The target is a T9SS type A sorting domain-containing protein from Flavobacterium sp., and the sequence used here may be just one domain of it.

Target sequence: MWVTSLVASQCGQPTAASLTQQLNITPYPGFPNYRVKLEEISGEDVVTTEEKIFVYSNFKLNQFSIAGSGKNCNVFVAIKLNGVFGDYDTPCDLFTAAAPRTIKPEFKATAYPNSFATNFMIDVKTSGESVVIIKVYDMVRRLIDQREVRVLDIETTTIGERYPSGIYNVVVSQEDTVETVRVVKR

The site is a surface of neighbouring strands and the loops beside them. The binder is a nanobody of 120 residues that meets this surface with all three CDRs and part of its framework.

Starting nanobody: EVQLVESGGGLVQAGGSLRLSCAASGFTVSDVAMYWYRQAPGKEREWVAAIIDSGNTYYADSVKGRFTISRDNSKNTVYLQMNSLKPEDTAVYYCNVQGEDEYPDPTRYWGQGTQVTVSS

Predicted starting complex, target first:
Amino acid sequence: MWVTSLVASQCGQPTAASLTQQLNITPYPGFPNYRVKLEEISGEDVVTTEEKIFVYSNFKLNQFSIAGSGKNCNVFVAIKLNGVFGDYDTPCDLFTAAAPRTIKPEFKATAYPNSFATNFMIDVKTSGESVVIIKVYDMVRRLIDQREVRVLDIETTTIGERYPSGIYNVVVSQEDTVETVRVVKR
Amino acid sequence: EVQLVESGGGLVQAGGSLRLSCAASGFTVSDVAMYWYRQAPGKEREWVAAIIDSGNTYYADSVKGRFTISRDNSKNTVYLQMNSLKPEDTAVYYCNVQGEDEYPDPTRYWGQGTQVTVSS
């Protein structure tokens, strides 16, 4: 089942996040926009709210003008499909904490080149040792490629050689962490 | 407004060196991946080098060991140091950044390019 929220490890008890920590939305195949609503809570009251739209399934709290440390917040996620945003699902409760002292490095993925004729490769920043799953979707949400790659092998893994020209969503995940990038085959 | 301005191209003999610069405005170069591409007459544009926001660098096989991409964050500028130049390096060189546009196309801010001509 597809739930429009932050990933499970960042949604629920205990959930504390710094303003600069990368937060991950469970990615939806087919390359939607994500609308995130941040509500600041004081007691039982919503003090302020802000919505932002993101192209990728990740964001940081410091991208919101209302974000501050030491706050209880609700984070809602909605997906834009076929030109229309859906309703928000149940929010994730977050406490905005001071910068983490022992938090694992963020999971980041970047494609190079971002516009390719032959193939592209992925740069992954991770402290984890689990395999990295790479799923590639075309613009009609069809899964066209899937790789399970050891962290050590990422730097030698080429992708996209026989793809038709077009735009592709590349979902890169390791356990519960997810990154989405877009690439263009020429 | 995102702008990229390449400079440093010119005519050089084979075996020579050039340093290209890409001055960026409207965004911070250290926050994003930056790319160099080149296009020779009659050919499609091809990727040359990338520098990721973390500082990791990557190169096309044809330039590995000869070209170095770098950046100077205080000048918001990306460089391409080109050594041991060959006639096949002759091309217009473009720098590129991928936009964070809300939707759609993951393109594409390009500079106007700078011509590099390597004589034999």
């Amino acid at each position: 089942m597809w739930v429009t929220s932050l990933v499970a490890s960042q949604c629920g008890q205990p959930t504390a996040a710094s303003l600069t920590q990368q937060l991950n939305i469970t990615p939806y195949p087919g390359f939607p926009n994500y609308r995130v609503k941040l509500e600041e809570i004081s007691g039982e009251d919503v003090v302020t709210t802000e919505e932002k739209i993101f192209v990728y399934s990740n964001f940081k709290l410091n991208q919101f003008s209302i974000a501050g440390s030491g706050k209880n917040c609700n984070v809602f996620v909605a997906i834009k499909l076929n030109g229309v945003f859906g309703d928000y699902d149940t929010p994730c409760d977050l406490f905005t904490a001071a910068a983490p002292r022992t938090i694992k490095p963020e999971f980041k993925a970047t494609a190079y080149p971002n516009s390719f004729a032959t193939n592209f490769m992925i740069d992954v920043k991770t402290s984890g040792e689990s395999v990295v799953i790479i799923k590639v979707y075309d613009m009609v949400r069809r899964l066209i490629d899937q790789r399970e790659v050891r962290v050590l092998d990422i730097e030698t893994t080429t992708i996209g050689e026989r793809y038709p020209s077009g735009i592709y969503n590349v979902v890169v995940s390791q356990e519960d962490t997810v990154e989405t990038v877009r690439v263009v085959k020429r | 407004e995102v702008q990229l301005v390449e400079s440093g191209g010119g005519l050089v003999q084979a075996g020579g060196s050039l340093r290209l610069s890409c001055a960026a405005s409207g965004f911070t170069v250290s926050d994003v991946a930056m790319y160099w591409y080149r296009q020779a007459p009659g050919k499609e544009r091809e990727w040359v080098a990338a520098i990721i926001d973390s500082g990791n660098t990557y190169y096309a096989d044809s330039v590995k060991g000869r070209f170095t991409i770098s950046r100077d964050n205080s000048k918001n500028t990306v460089y391409l140091q080109m050594n041991s130049l060959k006639p096949e390096d002759t091309a217009v060189y473009y720098c590129n950044v991928q936009g964070e546009d809300e939707y759609p196309d993951p393109t594409r801010y390009w500079g106007q390019g700078t011509q590099v001509t390597v004589s034999s």

Residues are numbered sequentially along each chain, without an antibody numbering scheme. All structures and binding outcomes here are computational estimates, and none has been measured. Each variant carries one or more replacements in the nanobody and is compared with the reference, the best design up to that point.

## Variant 1: D101G

D101, in CDR3, has no steady contact with the target. The D101G variant is predicted to bind far better and becomes the reference. The pose shifts, and G101 forms a backbone hydrogen bond to target R182. Binder P106 also gains contact with target V183, and binder T107 with target N114 and S115. Glycine can adopt backbone angles that other residues cannot, which probably helps CDR3 settle against the target.

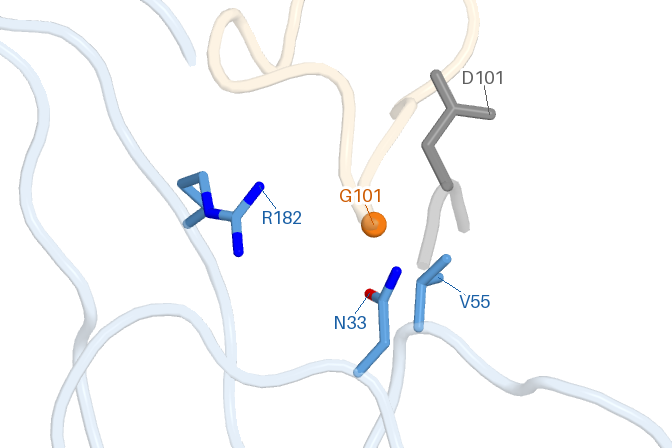
D101G near target N33, V55 and R182, with the old binder laid onto the new pose, the old side chain gray, the new residue orange and the target blue. The close-ups each come from a single predicted structure, whose polar contacts are dashed; the text counts only contacts that most of the models share.

## Variant 2: Y35F

Y35, in CDR1, hydrogen-bonds to the backbone of target A111 and lies against Y112, P113 and N114. The Y35F variant is expected to bind much less avidly than the reference and is set aside. No reliable pose emerges. Phenylalanine keeps the ring and lacks only the hydroxyl, which suggests that the bond to A111 anchors the interface.

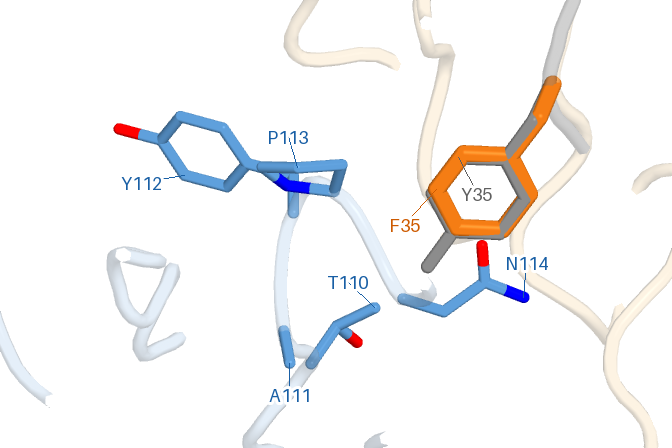
Y35F laid onto the earlier pose, beside target T110 to N114.

## Variant 3: Y103E

Y103, in CDR3, hydrogen-bonds through its backbone to target R182. The Y103E variant is modelled to be about as good a binder as the reference, which stays in place. E103 makes the same bond. A main-chain contact need not depend on the side chain, which may explain why so different a residue is tolerated.

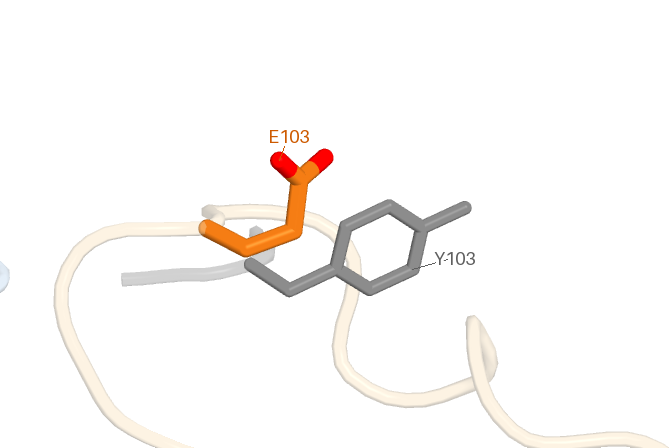
Y103E, with no target residue close enough to be drawn.

## Variant 4: S54W

S54, in CDR2, only grazes target D123. The S54W variant is predicted to bind better and is kept as the new reference. W54 spreads across target K108 to T110 and D123 to K125, and hydrogen-bonds to D123. Its broad indole ring can cover strand surface that serine leaves exposed, including the hydrocarbon stems of the lysines. That apparently outweighs the loss of the salt bridge between binder D53 and target K108.

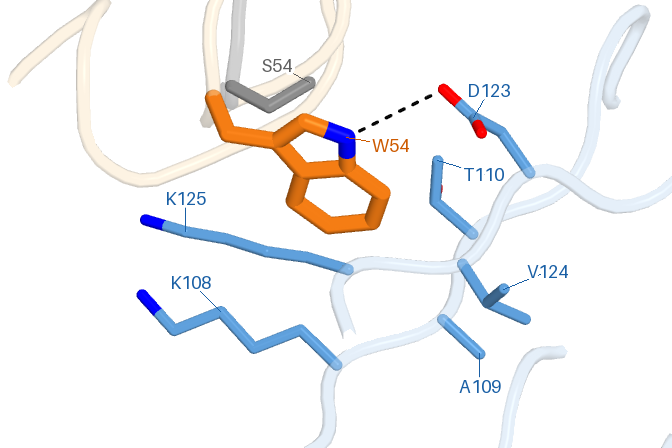
S54W with target K108, A109, T110, D123, V124 and K125.

## Variant 5: Y35D

In the reference, Y35 still bonds to the backbone of target A111 and rests on Y112 to N114. The Y35D variant is expected to bind far less avidly and is discarded. The complex cannot be modelled with confidence. Aspartate is short and charged, so it probably can neither stand in for the ring nor donate a hydrogen bond to the target backbone.

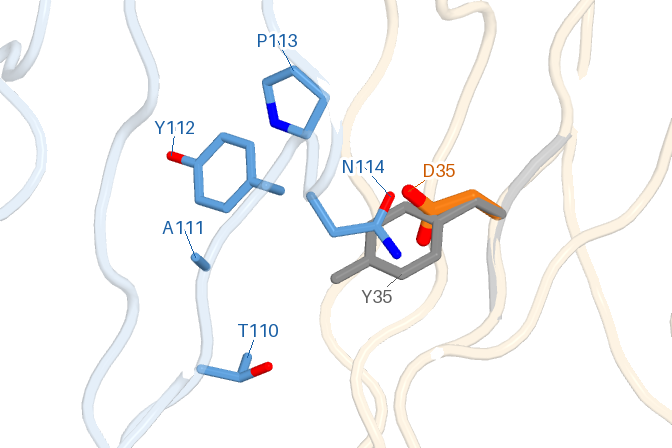
Y35D laid onto the earlier pose, beside target T110 to N114.

## Variant 6: Y35R

Arginine now takes the place of Y35, the CDR1 residue in contact with target A111 to N114. The Y35R variant is modelled as a much worse binder than the reference and is not kept. Again no dependable pose is found. Arginine has length and hydrogen-bond donors, but a flexible, charged chain seems a poor substitute for a rigid ring that holds its hydroxyl in place.

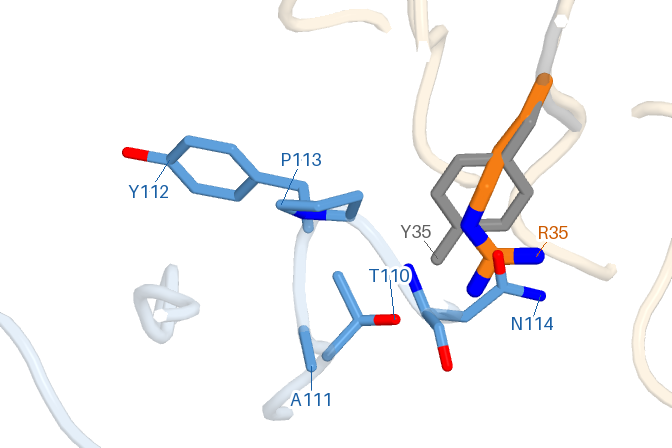
Y35R laid onto the earlier pose, beside target T110 to N114.

## Variant 7: P106H

P106, in CDR3, sits against target R182, V183 and V184. The P106H variant is predicted to bind far worse and is dropped. H106 finds no lasting contact, and the pose shifts. Binder Q98 loses its bond to the backbone of target R182, and binder T107 leaves target N114. New contacts from binder V2 and F27 to target F31, and from binder D31 to target V55, do not compensate. Proline probably both fits this largely nonpolar patch and holds the loop in shape.

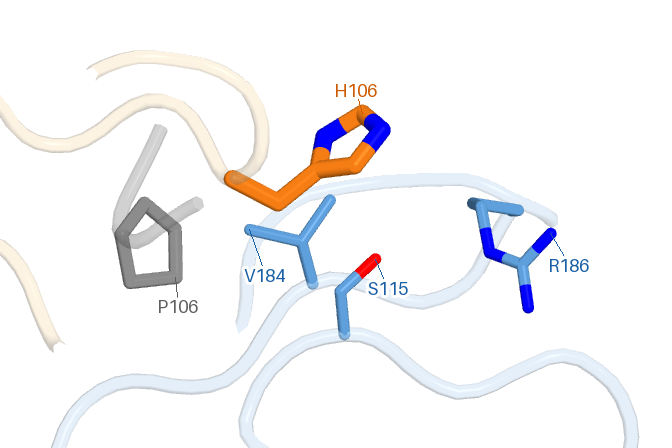
P106H with target S115, V184 and R186, the old binder laid onto the new pose.

## Variant 8: T107D

T107, in CDR3, rests on target N114 and S115. The T107D variant is expected to bind less avidly, so the reference stands. D107 forms a salt bridge with target R186 instead. A charge pair must repay the cost of stripping water from both partners, and this one appears to be worth less than the close fit of threonine.

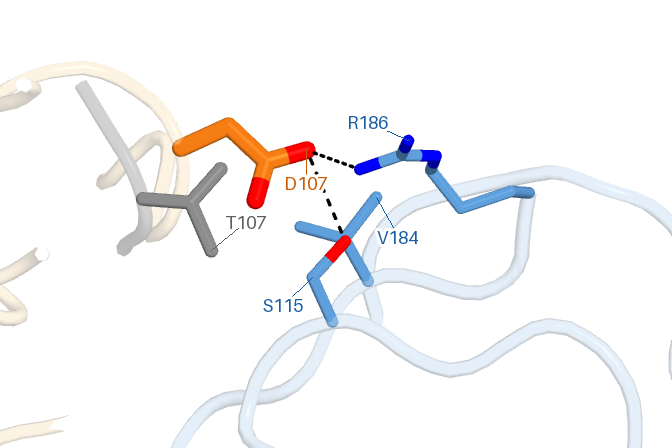
T107D with target S115, V184 and R186, the old binder laid onto the new pose.

## Variant 9: V32G+D53L

V32, in CDR1, brushes target Y56, and D53, in CDR2, brushes target T110. The V32G+D53L variant is modelled as a worse binder than the reference, and neither replacement is kept. G32 has no steady contact, while L53 lies against target K108. Glycine may loosen CDR1, or leucine may suit its polar surroundings poorly, but the two effects cannot be separated.

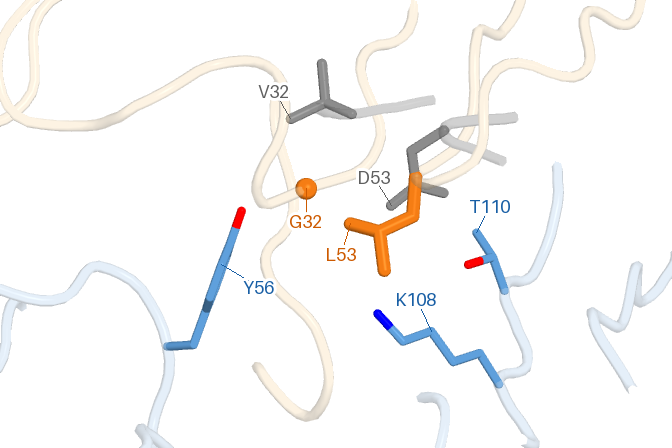
V32G+D53L with target Y56, K108 and T110.

## Variant 10: N96F

N96, in CDR3, hydrogen-bonds to target N114. The N96F variant is predicted to bind worse and is dropped. F96 makes only glancing contact with N114, which also loses its bond to binder Y37 and its contact with binder T107. Elsewhere, binder E102 bonds to target R182, and binder Y103 reaches target F31 and the backbone of M139. The likely cost is that a bulky ring, unable to pair with an amide, disrupts the polar network around N114.

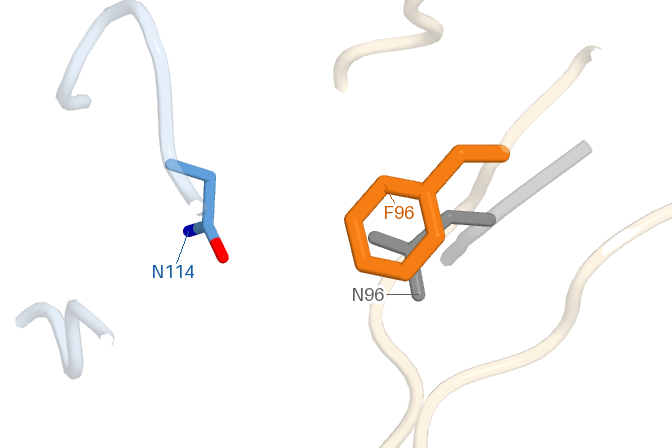
N96F with target N114.

## Variant 11: V97Y+D105L

Both positions are in CDR3, where V97 lightly touches target N114 and D105 lightly touches target I167 and V184. The V97Y+D105L variant is expected to bind less avidly than the reference and is set aside. Neither new side chain holds a contact, and binder T107 loses its contact with target N114. The added bulk may disturb the loop, though either replacement could be responsible.

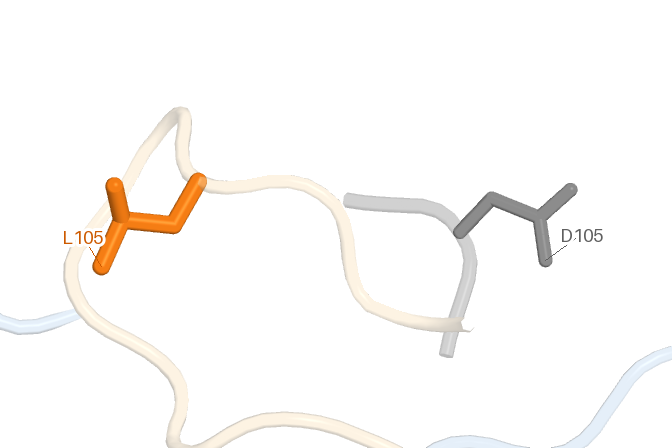
D105L, with the old binder laid onto the new pose and no target residue near enough to be drawn.

## Variant 12: E102Q

E102, in CDR3, lies against target K80 and forms a salt bridge with it. The E102Q variant is modelled to bind about as well as the reference, which is retained. Q102 merely skims target P27, and binder T107 gains a hydrogen bond to target R186. Either the salt bridge contributes little or the new bond offsets its loss.

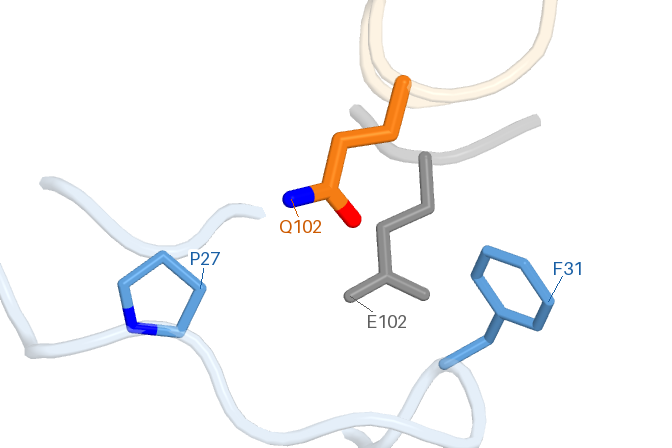
E102Q with target P27 and F31, the old binder laid onto the new pose.

## Variant 13: N96F+Y103F

In CDR3, N96 bonds to target N114, and the backbone of Y103 bonds to target R182. The N96F+Y103F variant is predicted to bind worse and is dropped. F96 rests on N114, and F103 on target M139 and N169. Binder P104 gains contact with target M139, and binder P106 with target I167. However, target N114 again loses its bond to binder Y37 and its contact with binder T107. N96F alone does the same, so it is the likely cause, and the extra nonpolar contacts do not rescue it.

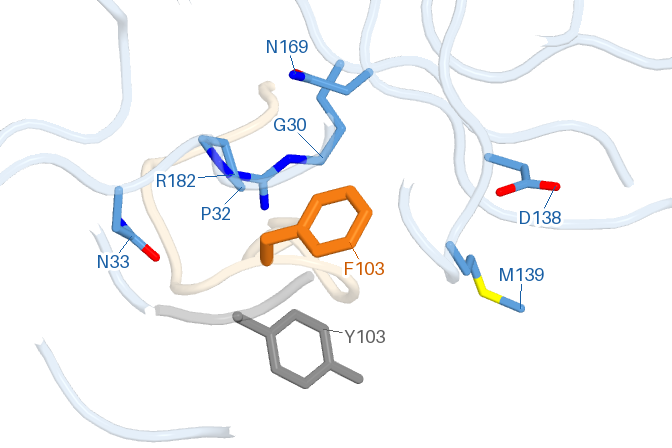
Y103F near target M139, N169 and R182, the old binder laid onto the new pose.

## Variant 14: V32I+G99N

V32, in CDR1, grazes target Y56, and G99, in CDR3, has no steady contact. The V32I+G99N variant is expected to bind more avidly and becomes the reference. I32 still only grazes Y56, N99 brushes target R182, and binder P106 gains a backbone hydrogen bond to target N114. The direct contacts explain little. The replacements may improve the shape of the loops, but neither can be credited alone.

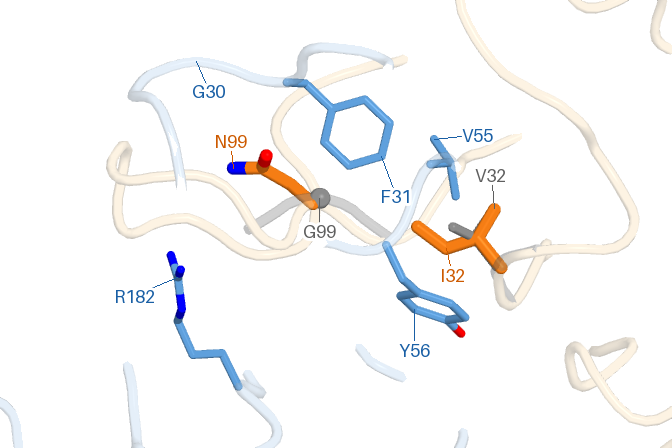
V32I+G99N near target F31, V55, Y56 and R182, the old binder laid onto the new pose.

## Variant 15: Y35Q

In the new reference, Y35 keeps its bond to the backbone of target A111 and its contacts with Y112 to N114. The Y35Q variant is modelled as a far worse binder and is discarded. Q35 bonds to target N114 instead, and the pose shifts. Binder Y103 loses its bond to target R182, and binder P106 loses its bond to target N114 and its contact with V183. Taken together, the replacements at this position suggest that ring and hydroxyl are both needed.

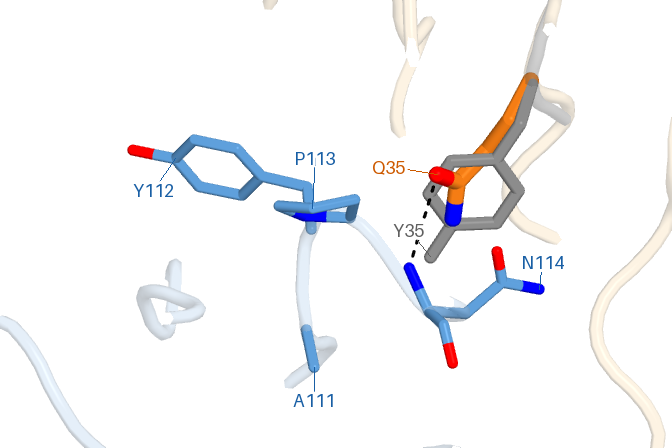
Y35Q with target A111 to N114, the old binder laid onto the new pose.

## Variant 16: I52V

I52, in CDR2, lies against target T110. The I52V variant is predicted to bind far worse and is dropped. V52 still touches T110, yet the pose shifts, and binder Y103 and P106 lose the same contacts as with Y35Q. Binder E100 gains a bond to the backbone of target R182, and binder D105 a contact with target I167. The local contacts do not explain so large an effect, though isoleucine's extra carbon may help set the angle of the whole nanobody.

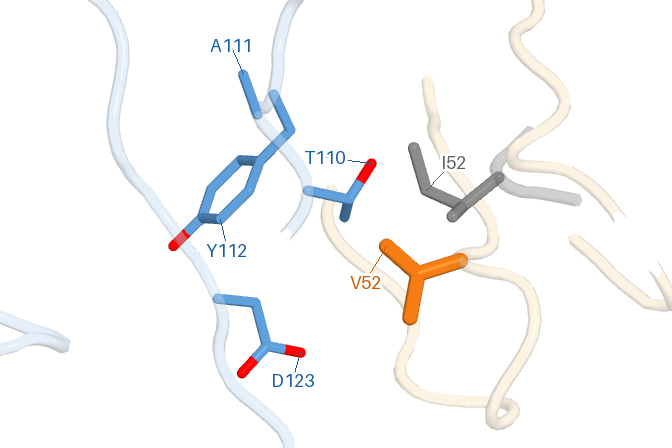
I52V with target T110, A111, Y112 and D123.

## Variant 17: Y103E+P106Y

In CDR3, Y103 bonds through its backbone to target R182, while P106 bonds through its backbone to target N114 and rests on R182 to V184. The Y103E+P106Y variant is expected to bind much less avidly than the reference and is set aside. The pose shifts, and neither new residue holds a contact. Binder Q98 trades its bonds to target N114 and R182 for one to T110, and binder T107 leaves N114. Since Y103E alone made little difference in an earlier reference, the loss of proline is the more probable cause.

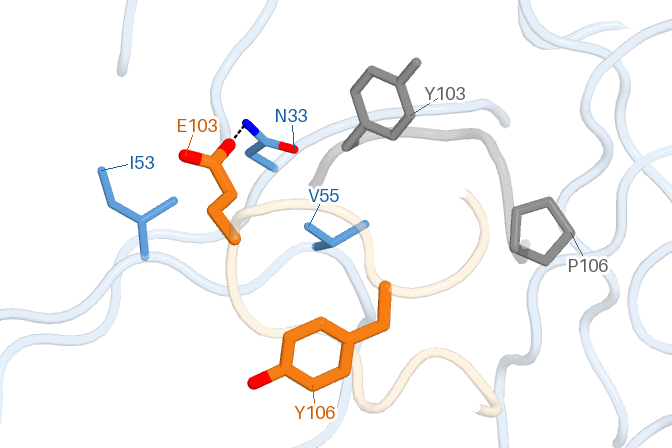
Y103E+P106Y near target N33, I53 and V55, the old binder laid onto the new pose.

## Variant 18: P106M

Methionine replaces P106, the CDR3 residue that bonds to target N114 and lies on R182 to V184. The P106M variant is modelled as a much worse binder than the reference and is not kept. M106 only skims V184. Binder Q98 and T107 lose their links to target N114, and binder Y103 its bond to target R182. Nonpolar character is evidently not enough, which points to proline's compact ring and constrained backbone.

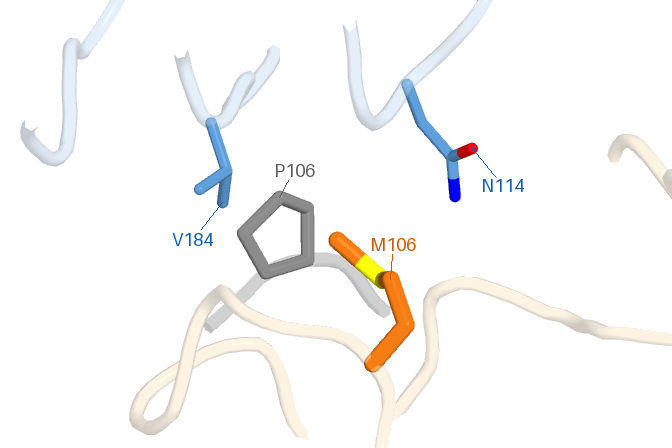
P106M with target N114 and V184, the old binder laid onto the new pose.

## The resulting design

The best design is variant 14, which carries V32I+S54W+G99N+D101G. It is predicted to bind far better than the starting nanobody, and its interface is modelled with confidence.

Final sequence: EVQLVESGGGLVQAGGSLRLSCAASGFTVSDIAMYWYRQAPGKEREWVAAIIDWGNTYYADSVKGRFTISRDNSKNTVYLQMNSLKPEDTAVYYCNVQNEGEYPDPTRYWGQGTQVTVSS

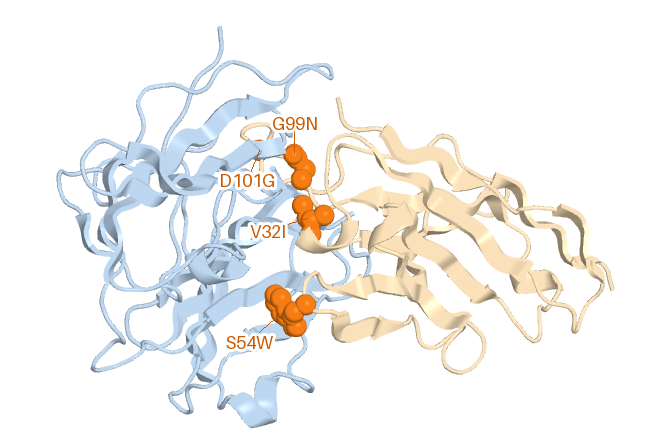
The final complex, with the target pale blue, the binder pale orange and the side chains that differ from the start shown as orange spheres.

## What the target asks of a binder

At target A111 to N114, the predictions favor a tyrosine at binder position 35, supplying both a ring and a hydroxyl. Target N114 appears to want polar partners, here binder Y37, N96 and Q98, with threonine alongside at binder position 107. Framework W47 also covers target Y112 and P113, although it was never varied.

On the strands around target T110 and D123, the predictions favor isoleucine at binder position 52 and a broad aromatic that can donate a hydrogen bond, tryptophan, at 54. Binder N56 and Y58, also unvaried, add bonds to target D123.

At target R182 to V184, they favor a CDR3 that offers its backbone to R182, with glycine at binder position 101 and proline at 106. Binder I32 and N99 are favored as a pair, while positions 102 and 103 tolerate some change.

The replacements to avoid, by these predictions, are those that remove binder Y35 or P106, shorten I52, or put a bulky nonpolar ring at position 96. Charge pairs offer little guidance here: the modelled interface can lose one without harm and gain one without benefit.